# Designing a minibinder against an MliC family protein

A protein surface that mixes oily and charged groups poses two problems at once: a binder must cover the hydrocarbon, and it must give any polar group it buries a partner to replace water. The helical site on this MliC family protein was such a surface, with leucines and isoleucines lying among aromatic rings and arginines.

Target sequence: MLKTEQRGWIKGRNDCWKSADQPACIADSYRLRIAELQARYRLVEATGPVFYQCDGNPAKEVVARFFRTEPPTAIVEFGDRSSLMYLEQTASGARYQGQNESLWEHDGEAIVVWGYQGPEMHCTAR

Starting binder, 78 residues: SSDYVRSAEAVLALIRQFIRAIKDAEVREAFEEILESFEEDFEFIKGGGEEQLEQLLETLLAFLEVLIAAKRRERRRS

Backbone model:
């Protein structure tokens, strides 16, 4: 439902009132929401799809599409569900992070976590 | 600071015009929700410091660029 989705990101923006730098926090909230909409409605061209086979199992397929938004985003599909992810910098490099999902990619390999506290899937681009 | 406020008001007005011209209702409604939130924040922030207003204006300009791209995509599909 559109109103439910809007309330989610608005609640995150409203939490900025607790931030040490409220205007920057608010601006970031808008930047993330705009990037989400650009990806969801394909307002920019996708790179990919990249097809990953996970854990050596042909039945475990992860499909990723990447968007040159700011920040960069990805839409990652596994089974009948999808996750919108934002690129984040980590100590070990860049990782795409969704609500309960993540994709870390390097040289045609990926580590995918799907769901809250889900196990790591070790995936190879086909 | 009043220069930044006037600039932000002008960009907001332009953003509103672009949003209203979007034909895809789902896309238009999603961007209208962002604009409404932005207008609320602007009323709160416009009495603030110059740095806050500058950050707001930069965000508005980025938003406008996204809207121009969205309108361009509609033309390609028509």
């Amino acid at each position: 439902m559109l109103k439910t989705e809007q309330r989610g990101w608005i609640k995150g923006r409203n939490d900025c009132w607790k931030s040490a730098d409220q205007p920057a926090c608010i601006a970031d909230s808008y930047r993330l929401r705009i990037a989400e909409l650009q990806a969801r409605y394909r307002l920019v061209e996708a790179t990919g799809p990249v097809f990953y086979q996970c854990d050596g199992n042909p039945a475990k397929e992860v499909v990723a599409r990447f968007f040159r938004t700011e920040p960069p985003t990805a839409i990652v599909e596994f089974g009948d569900r999808s996750s919108l992810m934002y690129l984040e910098q980590t100590a070990s490099g860049a990782r795409y992070q969704g609500q309960n999902e993540s994709l870390w990619e390097h040289d045609g390999e990926a580590i995918v976590v799907w769901g809250y506290q889900g196990p790591e899937m070790h995936c190879t681009a086909r | 600071s009043s220069d930044y406020v006037r600039s932000a008001e002008a960009v907001l007005a332009l953003i509103r015009q672009f949003i209203r011209a979007i034909k895809d209702a789902e896309v238009r409604e999603a961007f209208e929700e962002i604009l409404e939130s932005f207008e609320e924040d602007f009323e709160f922030i416009k009495g603030g410091g110059e740095e806050q207003l500058e950050q707001l204006l930069e965000t508005l300009l980025a938003f406008l660029e996204v809207l121009i791209a969205a309108k361009r995509r509609e033309r390609r599909r028509s």

The binder faced the target with its second and third helices. Each round mutated the current lead, the best design so far, and compared the variant with it. All structures were models, and every binding outcome was a prediction drawn from them, not a measurement.

1. The first round introduced Phe31Val/Glu33Phe into helix 2. Binder Phe31 had rested on the target's Leu37 and Leu43, and Glu33 on its Gln6. Predicted binding was weaker, so the starting design remained the lead. Phe33 reached target Gln6, Arg7 and Ile10, but Val31 found no steady partner, and binder Asp41 stopped packing against target Arg13. The new ring may not have compensated for uncovering the leucines, although the two mutations were not tested separately.

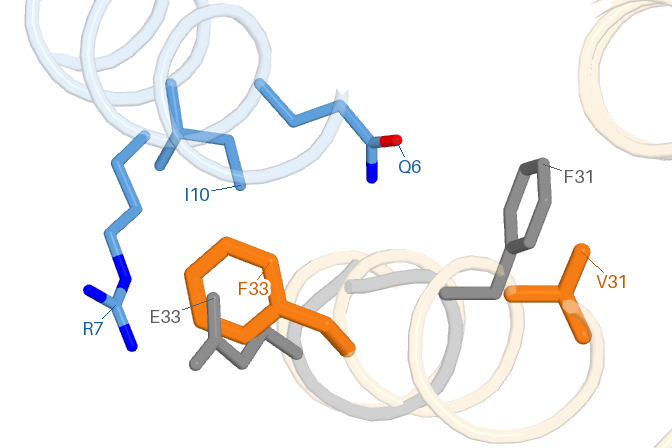
Phe31Val/Glu33Phe near target Gln6, Arg7 and Ile10, with the old binder laid onto the new pose; old side chains are gray, new ones orange and target residues blue. These views use one predicted model apiece and draw its polar contacts as dashes; the description keeps to bonds found in a majority of the models.

2. Thr59Ser removed a methyl group from a helix 3 residue that lay against target Tyr30. The mutation was predicted to destabilize the complex and was dropped. Serine only grazed target Ala27 and Tyr30, and binder Ile34 lost touch with target Trp9. The methyl had probably helped fill the space beside the tyrosine ring.

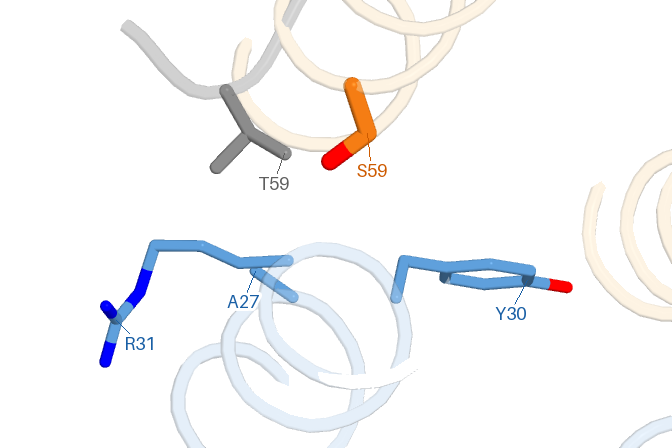
Thr59Ser with target Ala27, Tyr30 and Arg31.

3. Val27Gly/Phe31Leu altered two neighbors on one face of helix 2, which had covered target Tyr41 and the Leu37 and Leu43 pair, respectively. Predicted binding was much weaker, and the lead stood. The model could not place the variant reliably, so no new contacts could be read. Both mutations removed hydrophobic surface, and glycine may also have loosened the helix.

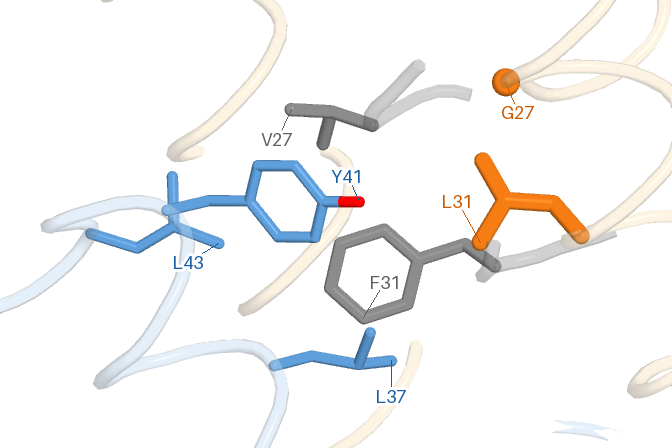
Val27Gly/Phe31Leu with target Leu37, Tyr41 and Leu43.

4. In Val27Gln/Phe63Ala, the binder exchanged the valine touching target Tyr41 and the helix 3 phenylalanine touching target Ile34. The pair was predicted to destabilize the complex severely and was rejected. The binding position was again uncertain. An amide in place of hydrocarbon, or the gap left by a missing ring, could each have been responsible.

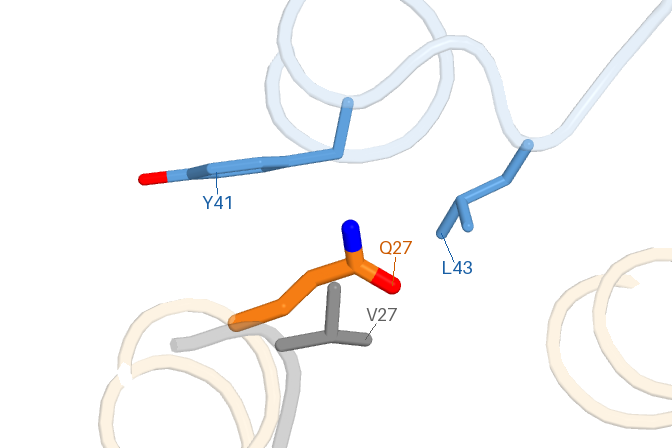
Val27Gln with target Tyr41 and Leu43.

5. Ala30Val/Phe31Tyr enlarged two binder residues that both contacted target Leu37, with Phe31 also reaching Leu43. This variant, too, was discarded, its predicted binding far weaker. No dependable arrangement of the two proteins emerged. Valine may have crowded the interface, or the tyrosine hydroxyl may have lacked a partner among the leucines.

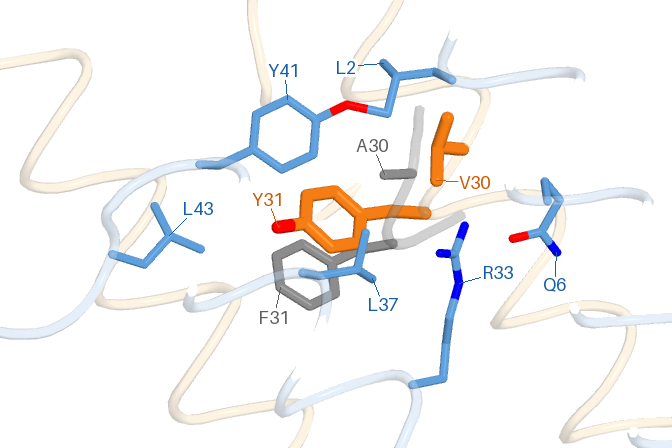
Ala30Val/Phe31Tyr with target Leu2, Gln6, Arg33, Leu37, Tyr41 and Leu43.

6. Ala62Gly/Ala69Arg replaced two helix 3 alanines, neither in steady contact with the target. Predicted binding was stronger, and the variant became the current lead. The new residues made no lasting target contacts either, although binder Glu33 now packed against target Trp9. A small adjustment of the helices was possible, but the contacts did not explain the gain or assign it to either mutation.

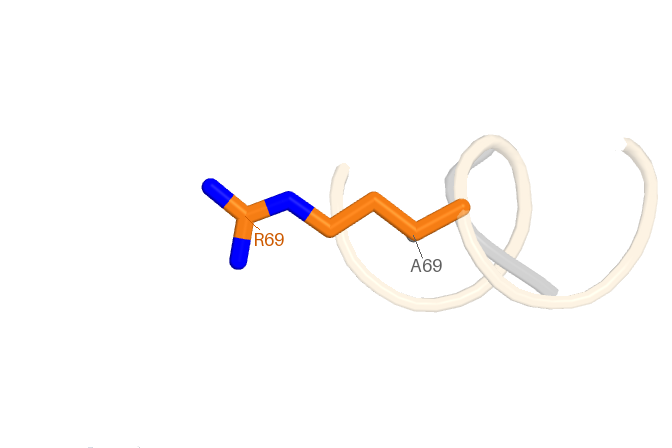
Ala69Arg, with no target residue close enough to be drawn.

7. Glu33Asp/Ile34Ala shortened two helix 2 side chains. In the lead, Glu33 hydrogen-bonded to target Trp9, packed against Trp9 and Ile10, and formed a salt bridge with Arg33; binder Ile34 sat among target Trp9, Tyr30, Arg33 and Leu37. A large destabilization of the complex was predicted, and the lead was kept. Asp33 touched only target Gln6, while Ala34 merely brushed three of the isoleucine's partners. Binder Ala30 moved from target Leu37 to Tyr41, and binder Ser37 lost its hydrogen bonding to target Arg13. Aspartate kept the charge but apparently lacked the reach, and alanine probably left a hollow.

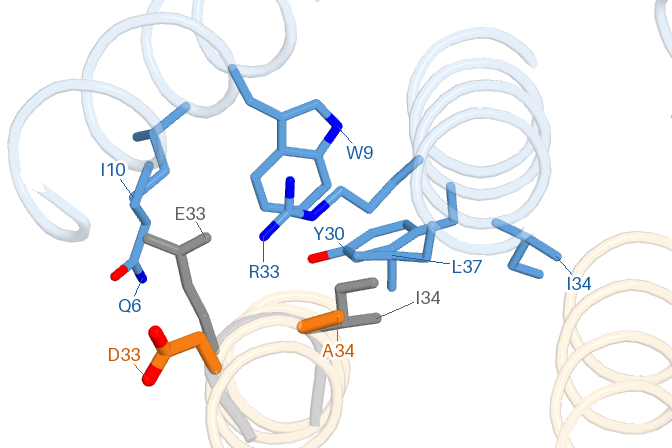
Glu33Asp/Ile34Ala with target Gln6, Trp9, Ile10, Tyr30, Arg33, Ile34 and Leu37.

8. Phe38Leu changed a helix 2 residue that packed against target Tyr30 and shared a backbone hydrogen bond with it. The mutation was predicted to stabilize the complex and was carried forward. Leucine preserved both interactions, so the contacts alone did not account for the improvement. An aromatic ring was evidently unnecessary here, and the smaller side chain may have fitted more comfortably.

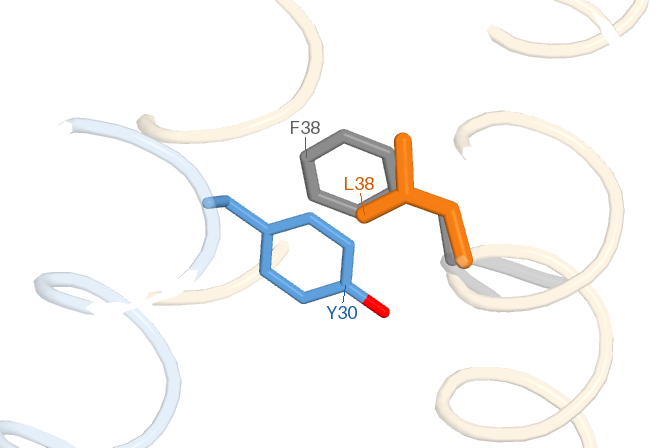
Phe38Leu with target Tyr30.

9. Gln55Leu put a hydrocarbon side chain on helix 3 where glutamine had leaned on target Pro23. Predicted binding was essentially unchanged, and the lead retained glutamine. Leucine touched target Ala27 as well as Pro23. This position near the rim probably remained partly exposed to water, so that extra hydrophobic contact earned little.

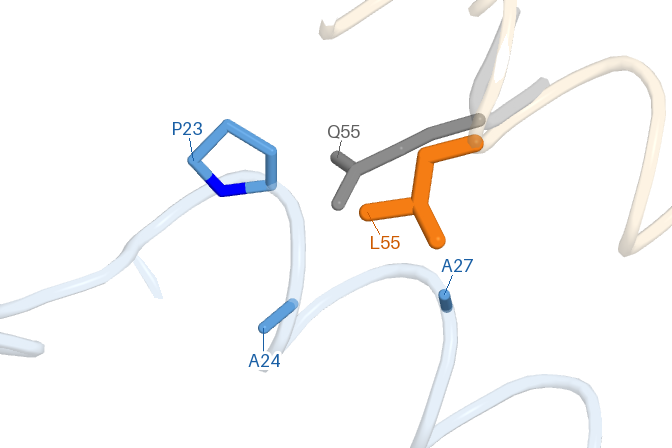
Gln55Leu with target Pro23, Ala24 and Ala27.

10. Ala30Ile added branched bulk where the binder's alanine met target Leu37. Predicted binding became much weaker, and alanine stayed. Ile30 instead lay against target Gln6, with a backbone hydrogen bond to it. Binder Glu26 left target Tyr41, Phe31 left target Leu43, and Glu33 lost its hydrogen bond to target Trp9, while new contacts formed with target Arg13, Gln22 and Ile26. Such widespread change suggested that isoleucine did not fit and displaced the helix, consistent with the valine-containing variant of round 5.

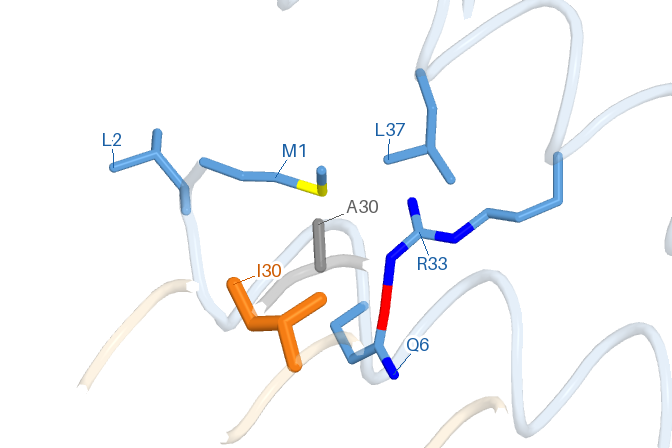
Ala30Ile with target Met1, Leu2, Gln6, Arg33 and Leu37.

11. Val27Met/Phe63Lys revisited the binder valine, now touching target Tyr41 and Leu43, and the phenylalanine covering target Ile34. The complex was predicted to be greatly destabilized, so neither mutation was kept. The model gave no trustworthy binding position. Lysine would have brought a charge against hydrocarbon, a plausible penalty, but the longer methionine could also have contributed.

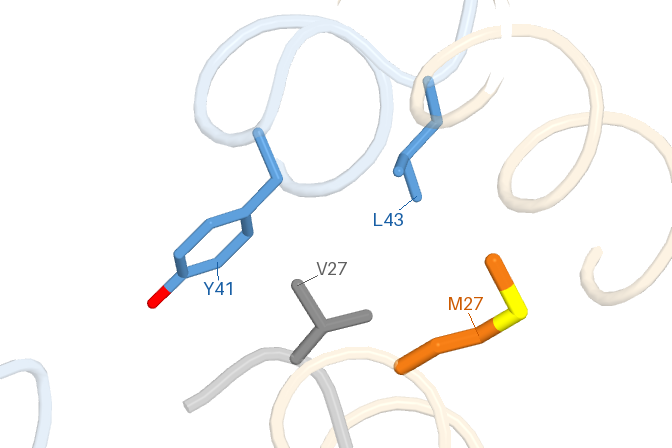
Val27Met with target Tyr41 and Leu43, the variant laid onto the earlier design's pose.

12. Asp41Ser neutralized a helix 2 residue that formed a salt bridge with target Arg13 and both hydrogen-bonded to and packed against target Tyr30. The result was far weaker predicted binding, and aspartate was retained. Serine kept both interactions with the tyrosine but lost the salt bridge. This single mutation therefore pointed to charge pairing with Arg13 as a major contribution, one that a neutral hydroxyl could not supply.

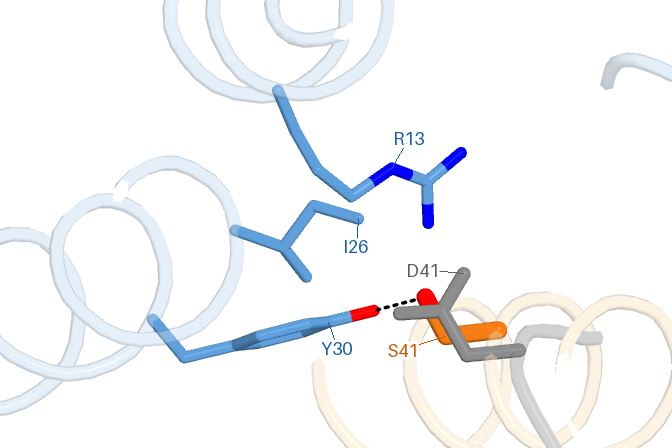
Asp41Ser with target Arg13, Ile26 and Tyr30.

13. Gln55Trp/Val66Thr changed two well-separated positions on helix 3. Gln55 had touched target Pro23, and Val66 the target's Ile34 and Gln38. Together they were predicted to destabilize the complex markedly, leaving the lead in place. Tryptophan still contacted only Pro23, while threonine kept valine's partners and added a hydrogen bond to Gln38. Binder Arg73 lost a salt bridge with target Glu45. The new hydrogen bond may not have repaid the cost of burying a hydroxyl, or the bulky indole may have disturbed the helix's placement.

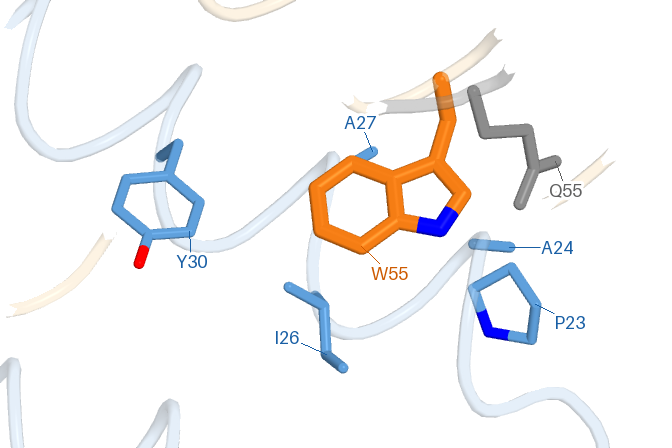
Gln55Trp with target Pro23, Ala24, Ile26, Ala27 and Tyr30.

14. Phe31His/Leu38Met replaced the binder's ring against target Leu37 and Leu43 and its leucine against target Tyr30. Predicted binding fell steeply, and the pair was set aside. The variant could not be positioned with any certainty. Polar histidine was probably a poor match for two leucines, though methionine's share was unknown. Every replacement of Phe31 so far had come with a second mutation, which limited the inference.

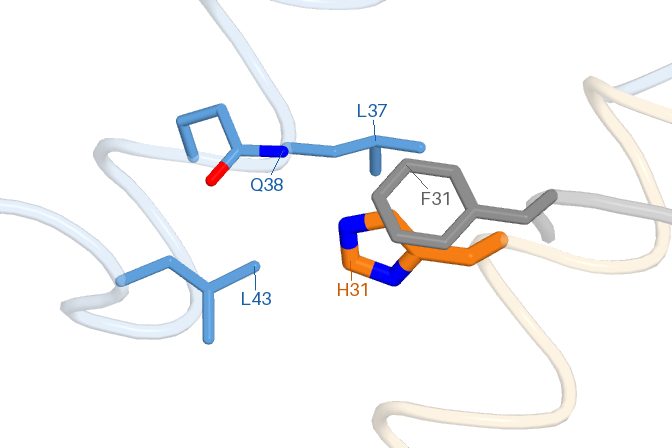
Phe31His with target Leu37, Gln38 and Leu43.

15. Ala30Ile/Glu33Asn combined the isoleucine of round 10 with a neutral amide at position 33. Binder Ala30 had touched target Leu37, while Glu33 packed against target Gln6, Trp9 and Ile10, hydrogen-bonded to Trp9 and paired with Arg33. The prediction was a strongly destabilized complex, and the lead did not change. Ile30 now met target Leu2, and Asn33 scarcely reached Gln6. The binder appeared to slide, as Glu26, Phe31 and Ile34 lost target Tyr41, Leu43 and Trp9, respectively. Because isoleucine alone had already been costly, the asparagine's effect could not be judged.

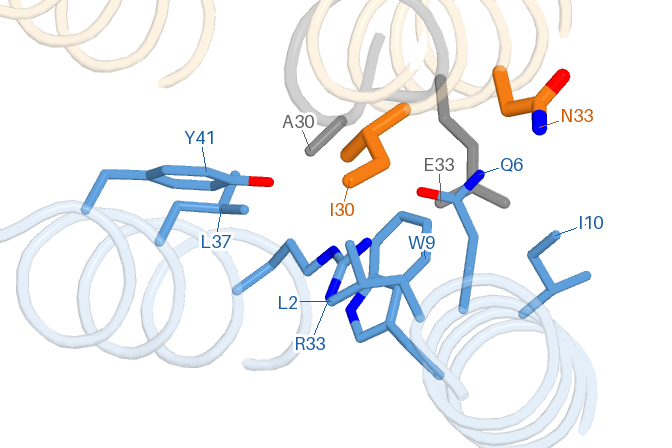
Ala30Ile/Glu33Asn with target Leu2, Gln6, Trp9, Ile10, Arg33, Leu37 and Tyr41.

16. Ala70Glu placed a negative charge on helix 3, where alanine had only skimmed target Leu43. With predicted binding weaker, the mutation was not adopted. Glutamate made equally slight contact with Leu43, and the salt bridge between binder Arg73 and target Glu45 disappeared. The new carboxylate may have repelled Glu45 or competed for Arg73, one helical turn away.

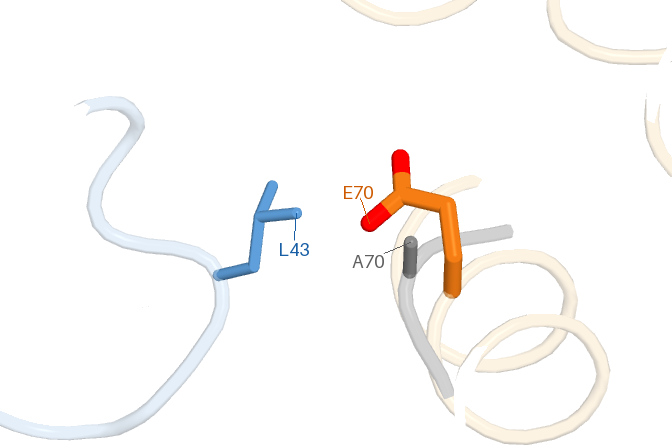
Ala70Glu with target Leu43.

17. Leu14Arg/Ser37Tyr paired a helix 1 position lacking steady target contact with one in helix 2. Binder Ser37 had hydrogen-bonded to target Arg13 and Tyr30, and also met Tyr30 through packing and a backbone hydrogen bond. Predicted binding was stronger, making this variant the current lead. Tyr37 kept the backbone bond and spread across target Trp9, Ile10, Arg13 and Tyr30, while binder Glu33 gave up target Ile10. The binder's Arg14 made no steady contact. The broad ring was the likelier source of the gain, although it was not tested alone.

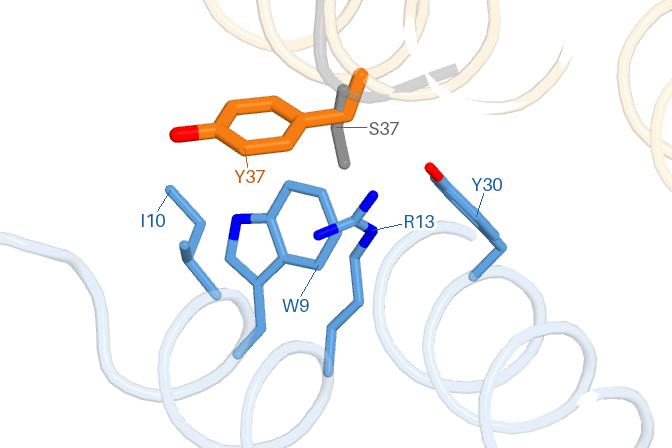
Ser37Tyr with target Trp9, Ile10, Arg13 and Tyr30.

18. Tyr37Leu substituted an aliphatic side chain for the binder ring lying across target Trp9, Ile10, Arg13 and Tyr30. It was predicted to destabilize the complex greatly, so tyrosine stayed. Leucine kept the other partners but missed Arg13. Binder Glu33 lost its hold on target Arg7 and Trp9, and binder Glu26 and Ala30 gained contact with target Leu2. Serine and tyrosine had each engaged Arg13, which suggested that hydrophobicity alone was insufficient here.

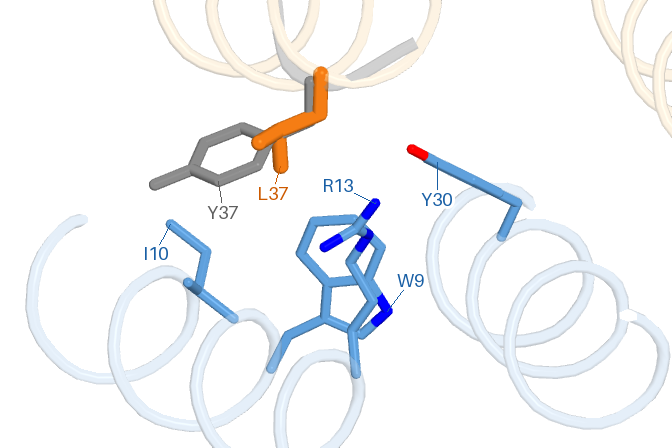
Tyr37Leu with target Trp9, Ile10, Arg13 and Tyr30.

The best design overall came from round 17 and carried Leu14Arg/Ser37Tyr/Phe38Leu/Ala62Gly/Ala69Arg. Its interface was modeled with confidence, and its predicted binding was much stronger than that of the starting design.

Final binder: SSDYVRSAEAVLARIRQFIRAIKDAEVREAFEEILEYLEEDFEFIKGGGEEQLEQLLETLLGFLEVLIRAKRRERRRS

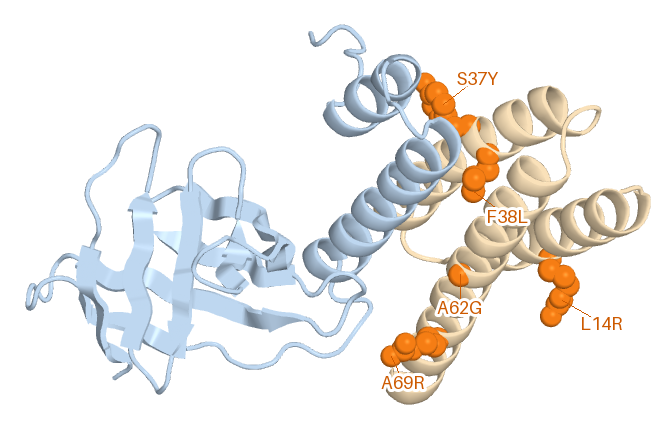
The whole final complex, with the target in pale blue, the binder in pale orange and the side chains that differ from the start as orange spheres.

The predictions favored a binder whose second helix carried most of the interface. Around target Trp9, Arg13 and Tyr30, they favored isoleucine at binder position 34, tyrosine at 37, leucine over phenylalanine at 38, and aspartate at 41 to pair with Arg13. Glutamate at 33 supplied the length and charge to reach target Arg7, Trp9 and Arg33. Against target Leu37, Tyr41 and Leu43, the preferred arrangement was a small alanine at 30 between hydrophobic Val27 and Phe31. On helix 3, Thr59 packed against target Tyr30 and Phe63 and Val66 covered target Ile34, while position 55 accepted glutamine or leucine. The evidence for positions 27, 31, 33, 34, 63 and 66 came only from paired mutations and was correspondingly less firm.

The changes to avoid, according to the predictions, were branched bulk at binder position 30, leucine at 37, loss of the charge at 41, loss of the methyl at 59 and an acid at 70. Shrinking the hydrophobic side chains over the target's Leu37, Leu43 and Ile34, or making them polar, also appeared unfavorable.